# Reading a minibinder interface, edit by edit

The target is NAD(P)H-dependent oxidoreductase subunit E from the Terrabacteria group, possibly a single domain of it.

Target sequence: MALAKPTVEEIKTRAARYPSRQSAIIPALWAVQHEQGYVTKESMGEIAQILGLPPSLIEATASFYSMFLARPEGRHDVVICVNAPCMLRGADEMAAYLGQQLGVRDGETTTDGAITWHSTIECLGACGGAPMMQVDHHFEENLTPERIDSIIERLRTEPAPHGPKPEKAAAVARPRAKRTQN

Starting minibinder: GYYPLFIDRGNVKFLIQGDDKGNVTVFVKVKQDPKDKNPLSPDDVVDLSEDVLKEYGIKDIKSLEVQILFYN

Backbone model:
């Protein structure tokens, strides 16, 4: 499915902010996943065209990280972080609570077809807000059982997402000062 | 070029990408054992990335960005 114009413009805008086109690959993959719910070979080809990069660079980055989904099964996708920083703040208890409330195993879809969930050990880019999860590519931070219940109730009746707004780059970047050599 | 370059150092894996202008982006994923009492910091990972770039002969870097994912 071709990318919508707003997504194409978002990718171009983000790429223009960097001197390096490959640094925009992760934001581009997120923009596509926010629009379409997953990342396909077709959409990676469109990213490659927009960024002026070989498709193999896009594919390498997408396959290097597990957070980019090939195909979500439910209307909504919920990814709860159980990375080490999140675990220090009780993420495993919140992941267990989420799975209990959804009534399906990690990686499965609720029987009403509303929600597919899984846990991830990969950082989603919002470590300071743990316990946290990504709901349809939006971060939900400072999770409590009450907030999880509220989010689940909303998602069971809400239609599939339309163009969610990106919050931060997916990677935890700690670039040193620019390394320039002339 | 020779990008992408994948480098596997066990608990630390690198994907190095660059352009023909000396701009290099290093994607790094770091598996951290929660029982490890001496975990790698983001600064440690940047230092490792620079060491790997030197080891593989990637020179004349105009700009370097290291994008790090920690997981367990």
């Amino acid at each position: 499915m071709a990318l919508a114009k707003p997504t194409v413009e978002e990718i171009k805008t983000r790429a223009a902010r960097y001197p390096s086109r490959q640094s925009a690959i992760i934001p581009a993959l997120w923009a596509v996943q926010h629009e379409q719910g997953y990342v396909t070979k077709e959409s990676m080809g469109e990213i490659a065209q927009i960024l002026g990069l070989p498709p193999s660079l896009i594919e390498a980055t997408a396959s290097f990280y597990s957070m980019f989904l090939a195909r979500p099964e439910g209307r909504h996708d919920v990814v709860i972080c159980v990375n080490a920083p999140c675990m220090l703040r009780g993420a495993d208890e919140m992941a267990a609570y989420l799975g209990q409330q959804l009534g399906v195993r990690d990686g499965e879809t609720t029987t009403d077809g509303a929600i597919t969930w899984h846990s991830t050990i990969e950082c989603l880019g919002a470590c300071g807000g743990a316990p946290m999860m990504q709901v349809d590519h939006h971060f939900e931070e400072n999770l409590t059982p009450e907030r999880i219940d509220s989010i689940i109730e909303r998602l069971r009746t809400e239609p599939a997402p339309h163009g969610p707004k990106p919050e931060k780059a997916a990677a935890v970047a700690r670039p040193r000062a620019k390394r320039t050599q002339n | 070029g020779y990008y992408p370059l994948f480098i596997d150092r066990g608990n630390v894996k690198f994907l190095i990408q660059g352009d023909d202008k000396g701009n290099v982006t290093v994607f790094v994923k770091v598996k951290q054992d929660p029982k490890d009492k001496n975990p790698l910091s983001p600064d440690d990972v940047v230092d490792l990335s620079e060491d790997v770039l030197k080891e593989y002969g990637i020179k004349d870097i105009k700009s370097l960005e290291v994008q790090i994912l920690f997981y367990n």

The 72-residue binder lays a four-stranded sheet across the target's helices and loops. The site has a polar patch (Ser20, Gln22, Ser23), a largely hydrophobic face (Ile26, Leu57, Ala60, Thr61, Phe64, Tyr65) and an arginine-rich tail, which lies beside the binder's helix.

All structures and binding effects here are computed, and only experiments could confirm them. Each mutant is made from, and compared with, the best design so far, called the parent sequence.

## The helix and the edges of the sheet

In the binder's helix, Val46 rests against target Arg174, and Glu50 forms salt bridges with target Arg176 and Arg179. What do V46A and E50P do?

Prediction: The mutant ranks worse and is set aside. Neither new residue keeps a steady hold on the target, and the binder shifts, adding contacts with target Tyr65. Proline may distort the helix, but its effect cannot be separated from that of shrinking the valine.

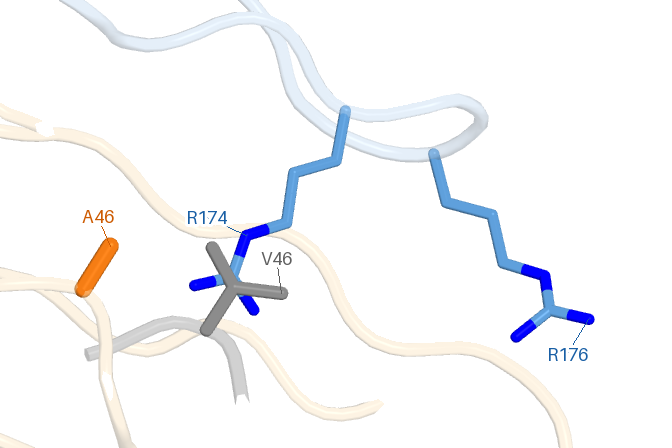
V46A beside target Arg174 and Arg176, with the old side chain gray, the new one orange and target residues blue. Each close-up shows one of several predicted models, with close polar atoms joined by dashes; only those that persist from model to model count as bonds in the text.

Binder Glu65, on strand 4, hydrogen-bonds to target Ser23. How does the shorter acid of E65D fare?

Prediction: It comes out ahead, and this mutant becomes the parent sequence. Asp65 keeps both the charge and the hydrogen bond. With one less methylene, it may make that bond at a smaller cost in flexibility.

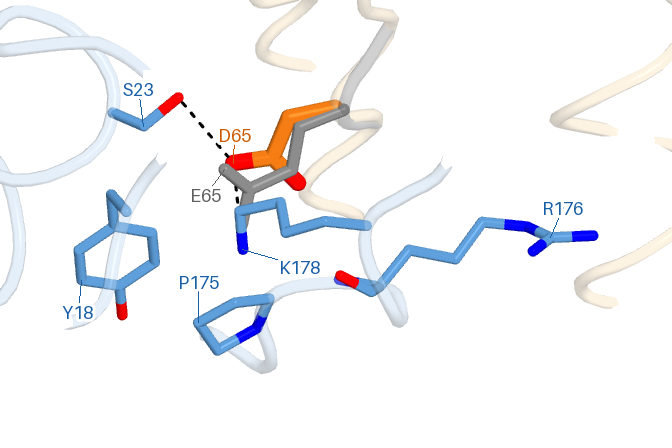
E65D near target Tyr18, Ser23 and Arg176, with the old binder overlaid on the new pose.

Binder Pro4, on strand 1, touches target Leu57 and Ala60, while Ser63, on strand 4, now lies against target Pro19. What follows from P4H and S63T?

Prediction: The pair is favored by the calculation and carried forward. His4 touches only Ala60, Thr63 has no lasting contact, and binder Thr25 loses its bond to target Gln22. Binder Tyr2, however, settles onto target Leu53, Pro54 and Leu57. That hydrophobic packing may explain the gain, though neither edit can be credited alone.

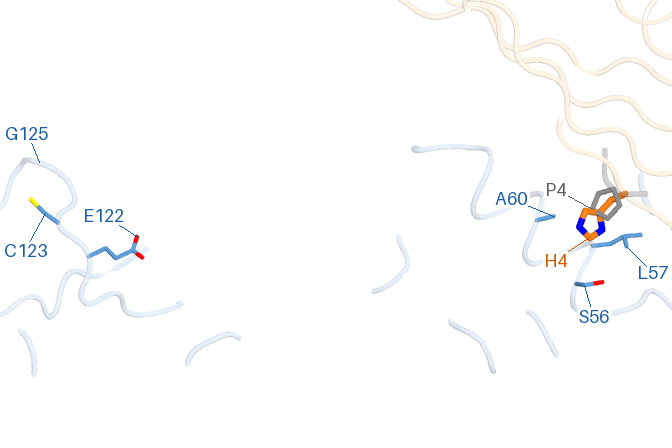
P4H beside target Ser56, Leu57 and Ala60.

Binder Glu50 pairs with target Arg179, and binder Asp65 touches target Pro19 while bonding to Ser23. What happens with E50K and D65E?

Prediction: This is a far poorer predicted binder, so the parent sequence stays. Lys50 leaves the tail, Glu65 keeps the Ser23 bond without the Pro19 contact, and binder Asn23 loses its backbone hydrogen bond to target Gln22. The longer acid may unsettle the polar patch, but this mutant isolates neither edit.

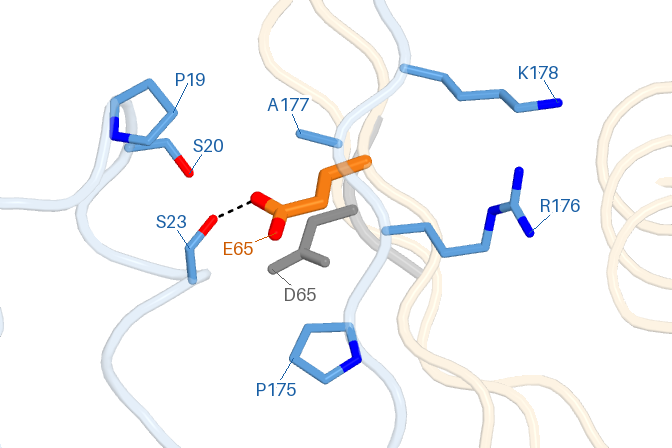
D65E near target Pro19, Ser20 and Ser23.

## The middle of the sheet

On strand 3, binder Phe27 nestles among target Ile26, Thr61, Phe64 and Tyr65. Binder Lys29 lies along Phe64 and hydrogen-bonds to its backbone. What comes of F27P and K29Y?

Prediction: The mutant ranks far worse and is dropped. It cannot be placed reliably on the target, so its contacts are unknown. Proline removes an aromatic ring and a backbone NH, probably harming both packing and sheet, while tyrosine lacks lysine's flexible reach.

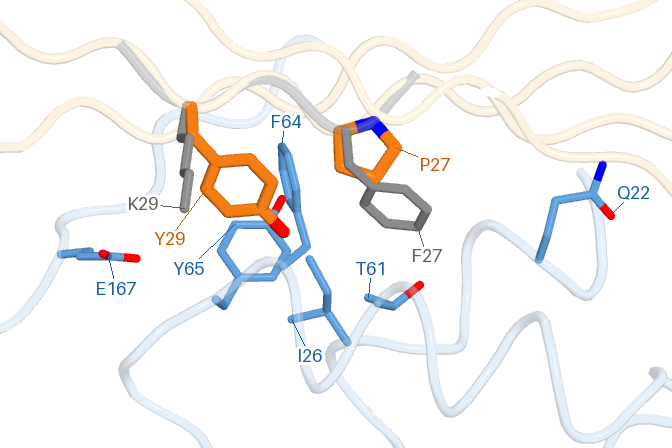
F27P and K29Y overlaid on the earlier pose, near target Ile26, Thr61, Phe64 and Tyr65.

## Along the target's tail

On strand 4, binder Leu64 contacts target Arg179, and binder Phe70 grazes target Lys168. How do L64G and F70Y compare?

Prediction: They come out behind and are not kept. Gly64 only brushes target Arg174 and Arg176, and Tyr70 still grazes Lys168. The binder gains backbone bonds with target Tyr65 but loses contacts with target Gln22 and Pro19. Glycine, a poor strand former, may loosen this edge.

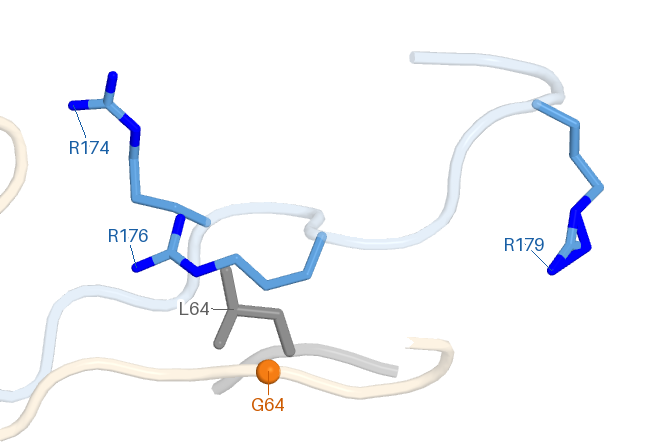
L64G near target Arg174, Arg176 and Arg179.

Asp47, in the binder's helix, has no stable target partner in this parent sequence. What does D47S change?

Prediction: The ranking is essentially unchanged, and Asp47 stays. Serine finds no partner either, which suggests that this charge contributes little.

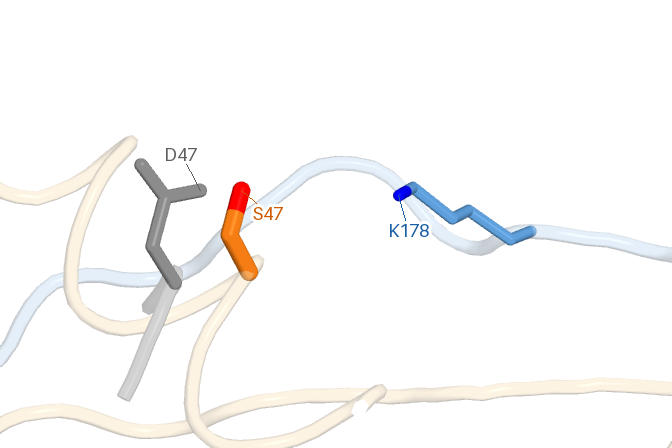
D47S near target Lys178.

Binder Leu5, on strand 1, and Lys21, in a loop, make no steady target contact, while Glu50 still pairs with target Arg179. What about L5R, K21N and E50K together?

Prediction: They are predicted to improve binding, and all three enter the parent sequence. The pose shifts, yet none of the new residues holds the target steadily, so the contacts do not explain the gain. The Arg179 salt bridge appears dispensable here.

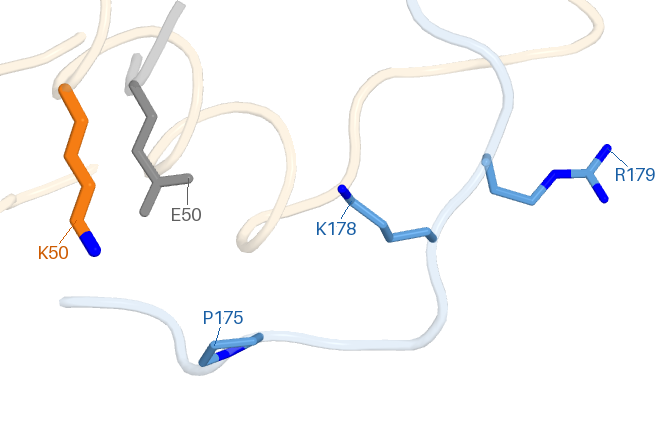
E50K near target Pro175, Lys178 and Arg179.

## The polar patch and the hydrophobic face

Binder Gln17, on strand 2, fits against target Gln22 and Leu57. It makes a backbone hydrogen bond with Gln22 and also bonds to target Thr61 and the Leu57 backbone. Binder Phe27 still occupies the hydrophobic face, and loop residue Asn38 has no steady partner. Where do Q17A, F27Y and N38Q lead?

Prediction: The combination is strongly disfavored and discarded. Ala17 loses the bonds to Thr61 and Leu57, Tyr27 keeps the ring's packing and adds a bond to the Gln22 backbone, and Gln38 stays free. Losing the amide at position 17 or burying a hydroxyl at 27 could be responsible.

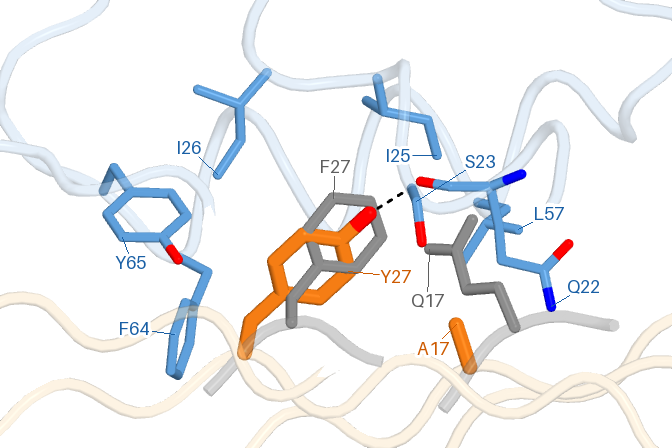
F27Y and Q17A among target Gln22, Ile26, Leu57, Phe64 and Tyr65.

Binder Lys29 holds target Phe64, whereas Asp36 in a loop and Asp43 in the helix lack lasting target contacts. What is the effect of K29M, D36Q and D43I?

Prediction: The mutant falls far behind, with no dependable pose, and is not kept. Methionine cannot donate lysine's hydrogen bond, a plausible cause, although removing two acids may also matter.

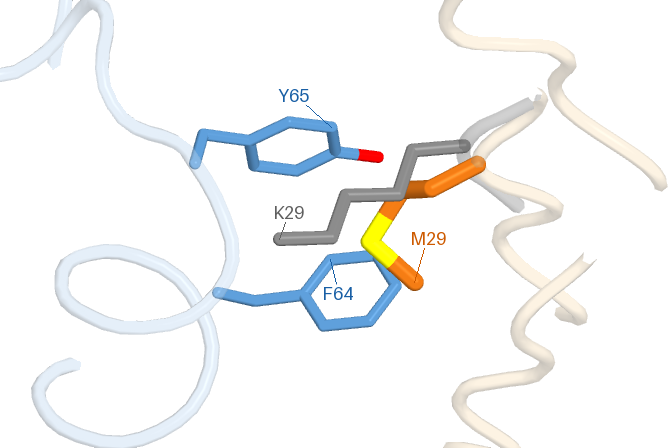
K29M overlaid on the earlier pose, beside target Phe64 and Tyr65.

Binder Thr25, on strand 3, hydrogen-bonds to target Ser20 and Ser23 and rests against the latter. How does T25N fare?

Prediction: It is predicted to impair binding, so threonine stays. Asn25 bonds to both serines, reaches the Ser23 backbone and touches target Gln22. Meanwhile, Gln22 loses its packing with binder Gln17 and its bond with binder Asn23. The larger side chain seems to gain contacts at its neighbors' expense.

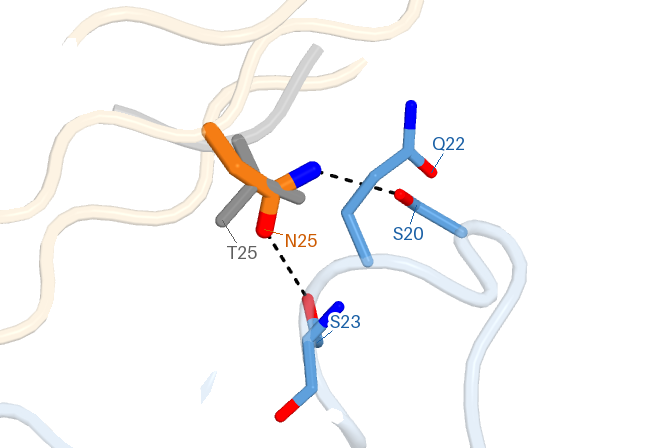
T25N among target Ser20, Gln22 and Ser23.

Binder Gln17 links target Gln22, Leu57 and Thr61. What does Q17F do on its own?

Prediction: The mutant ranks far worse, and glutamine is retained. Phe17 presses against target Gln22, Ile25 and Leu57, but all the position's hydrogen bonds vanish. Added hydrophobic surface apparently cannot replace those polar links.

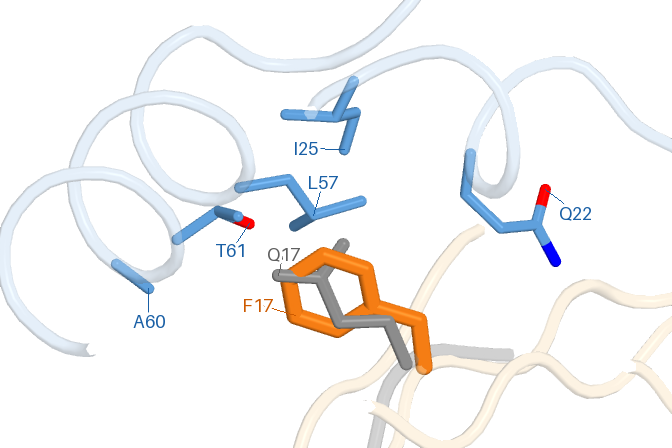
Q17F among target Gln22, Ile25, Leu57 and Thr61.

Binder Phe6, on strand 1, leans on target Phe64, and binder Thr63 just skims target Pro19. What results from F6Y and T63F?

Prediction: The calculation disfavors the pair, which is dropped. Tyr6 keeps the Phe64 contact, and Phe63 covers target Pro19 and Ser20. The binder shifts, losing hydrogen bonds to target Ser20 and Gln22, perhaps because the new ring crowds the polar patch.

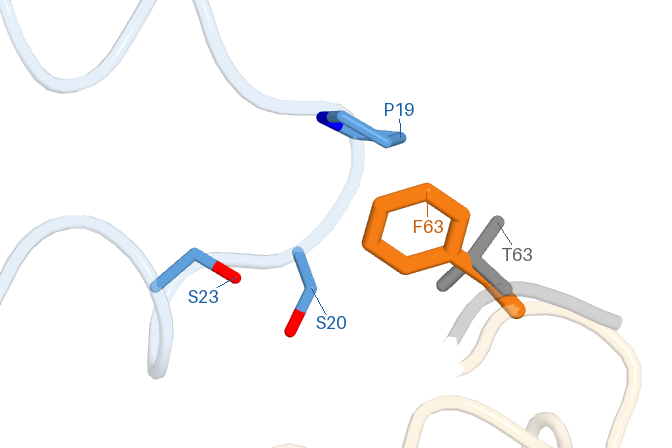
T63F beside target Pro19, Ser20 and Ser23.

On strand 2, binder Lys13 lies against target Phe64 and binder Gly18 brushes target Gln22, while loop residue Asn38 is unengaged. How do K13R, G18F and N38R rank?

Prediction: They make a poorer predicted binder, leaving the parent sequence unchanged. Contacts at the edited positions look much as before. Elsewhere, binder Ile68 gains a backbone bond with target Ala173, and binder Asn23 loses its bond to Gln22. That loss may matter, but no single edit can be blamed.

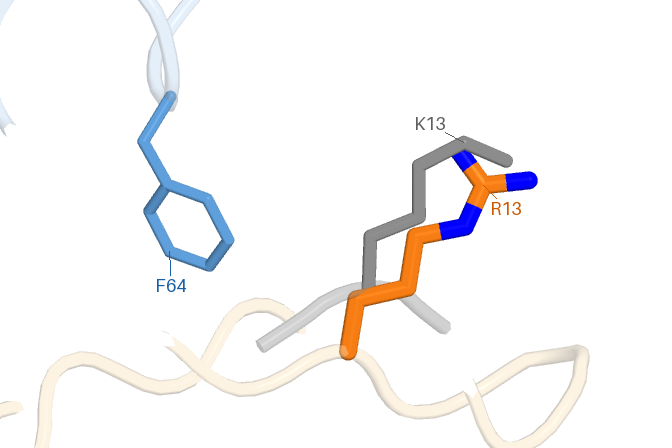
K13R beside target Phe64.

## The helix surface and strand 4

Neither Asp43 nor Asp44, in the binder's helix, touches the target consistently. What happens when D43E and D44E lengthen them?

Prediction: The mutant ranks about level and is not adopted. Both glutamates keep the charge and stay unengaged, which probably explains the tolerance, even though binder Leu69 loses contact with target Ala169.

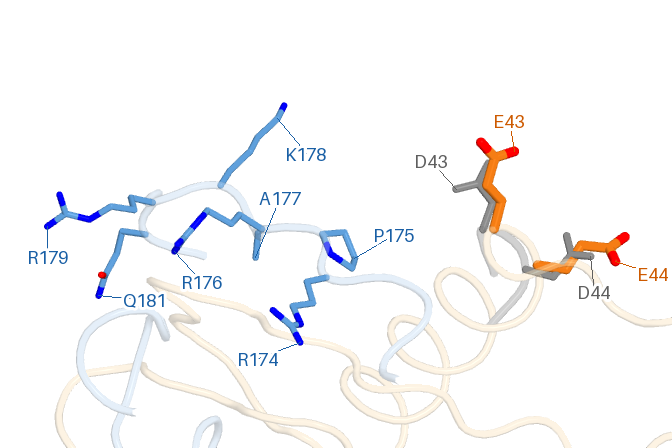
D43E and D44E near target Arg174, Arg176, Lys178 and Arg179.

Binder Asp65 still touches target Pro19 and bonds to target Ser23. What does D65E do alone?

Prediction: It comes out behind, so aspartate remains. Glu65 keeps both contacts and also reaches target Tyr18 and Ala177. These extra contacts do not explain the result, but it agrees with the earlier preference for the shorter, less flexible acid.

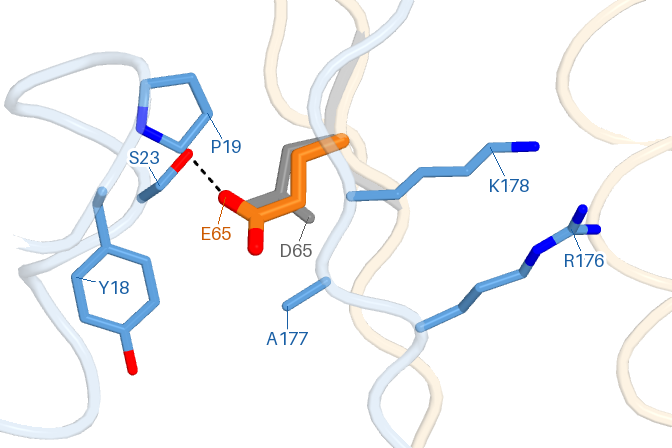
D65E near target Tyr18, Pro19, Ser23 and Ala177, with the old binder overlaid on the new pose.

Binder Leu69, on strand 4, sits against target Tyr65 and Ala169. What follows from L69T?

Prediction: It is predicted to impair binding greatly and is rejected. Thr69 scarcely reaches Tyr65. A short, polar side chain probably cannot cover that ring as leucine does.

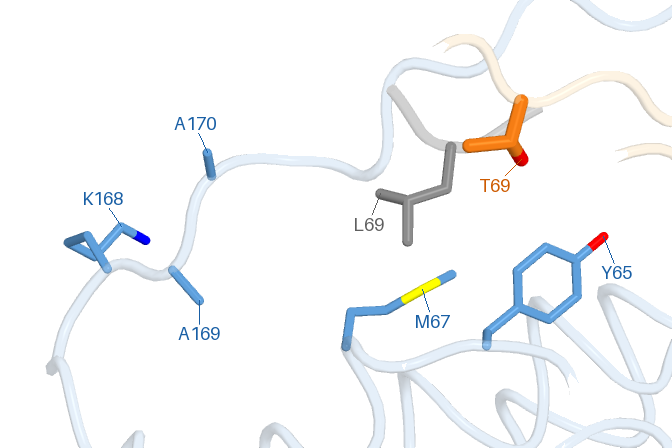
L69T near target Tyr65, Met67 and Ala169.

## The whole interface

The best design carries P4H, L5R, K21N, E50K, S63T and E65D. It ranks far better than the start in the prediction, and its interface is modelled with confidence.

Final sequence: GYYHRFIDRGNVKFLIQGDDNGNVTVFVKVKQDPKDKNPLSPDDVVDLSKDVLKEYGIKDIKTLDVQILFYN

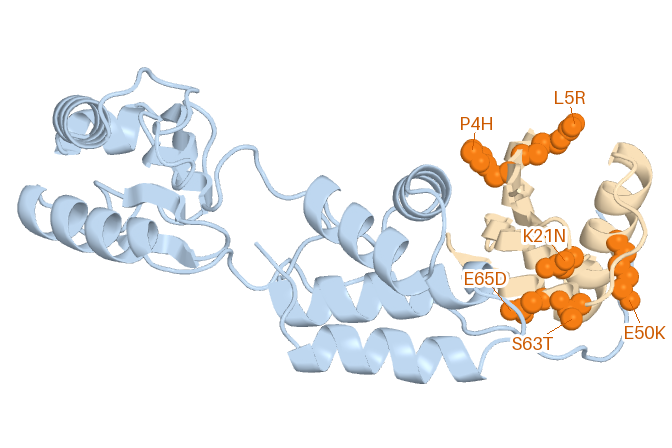
The final complex, with the target pale blue, the binder pale orange and side chains that differ from the start as orange spheres.

The predictions favor a sheet that covers the target's hydrophobic face. Binder Phe6, Lys13, Leu15, Phe27 and Lys29 surround target Phe64, binder Tyr2 and His4 extend the cover, and position 69 wants a hydrophobic side chain long enough to reach target Tyr65. An aromatic ring at 27 and a long hydrogen-bond donor at 29 look valuable, though neither was changed alone.

Around the polar patch, single edits support glutamine at binder position 17, threonine at 25 and aspartate at 65. Salt bridges from the helix to the target's tail appear optional. The predictions argue against proline or glycine substitutions in the strands, and against added bulk near target Ser20, Gln22 and Ser23, where new contacts often come at the cost of existing hydrogen bonds.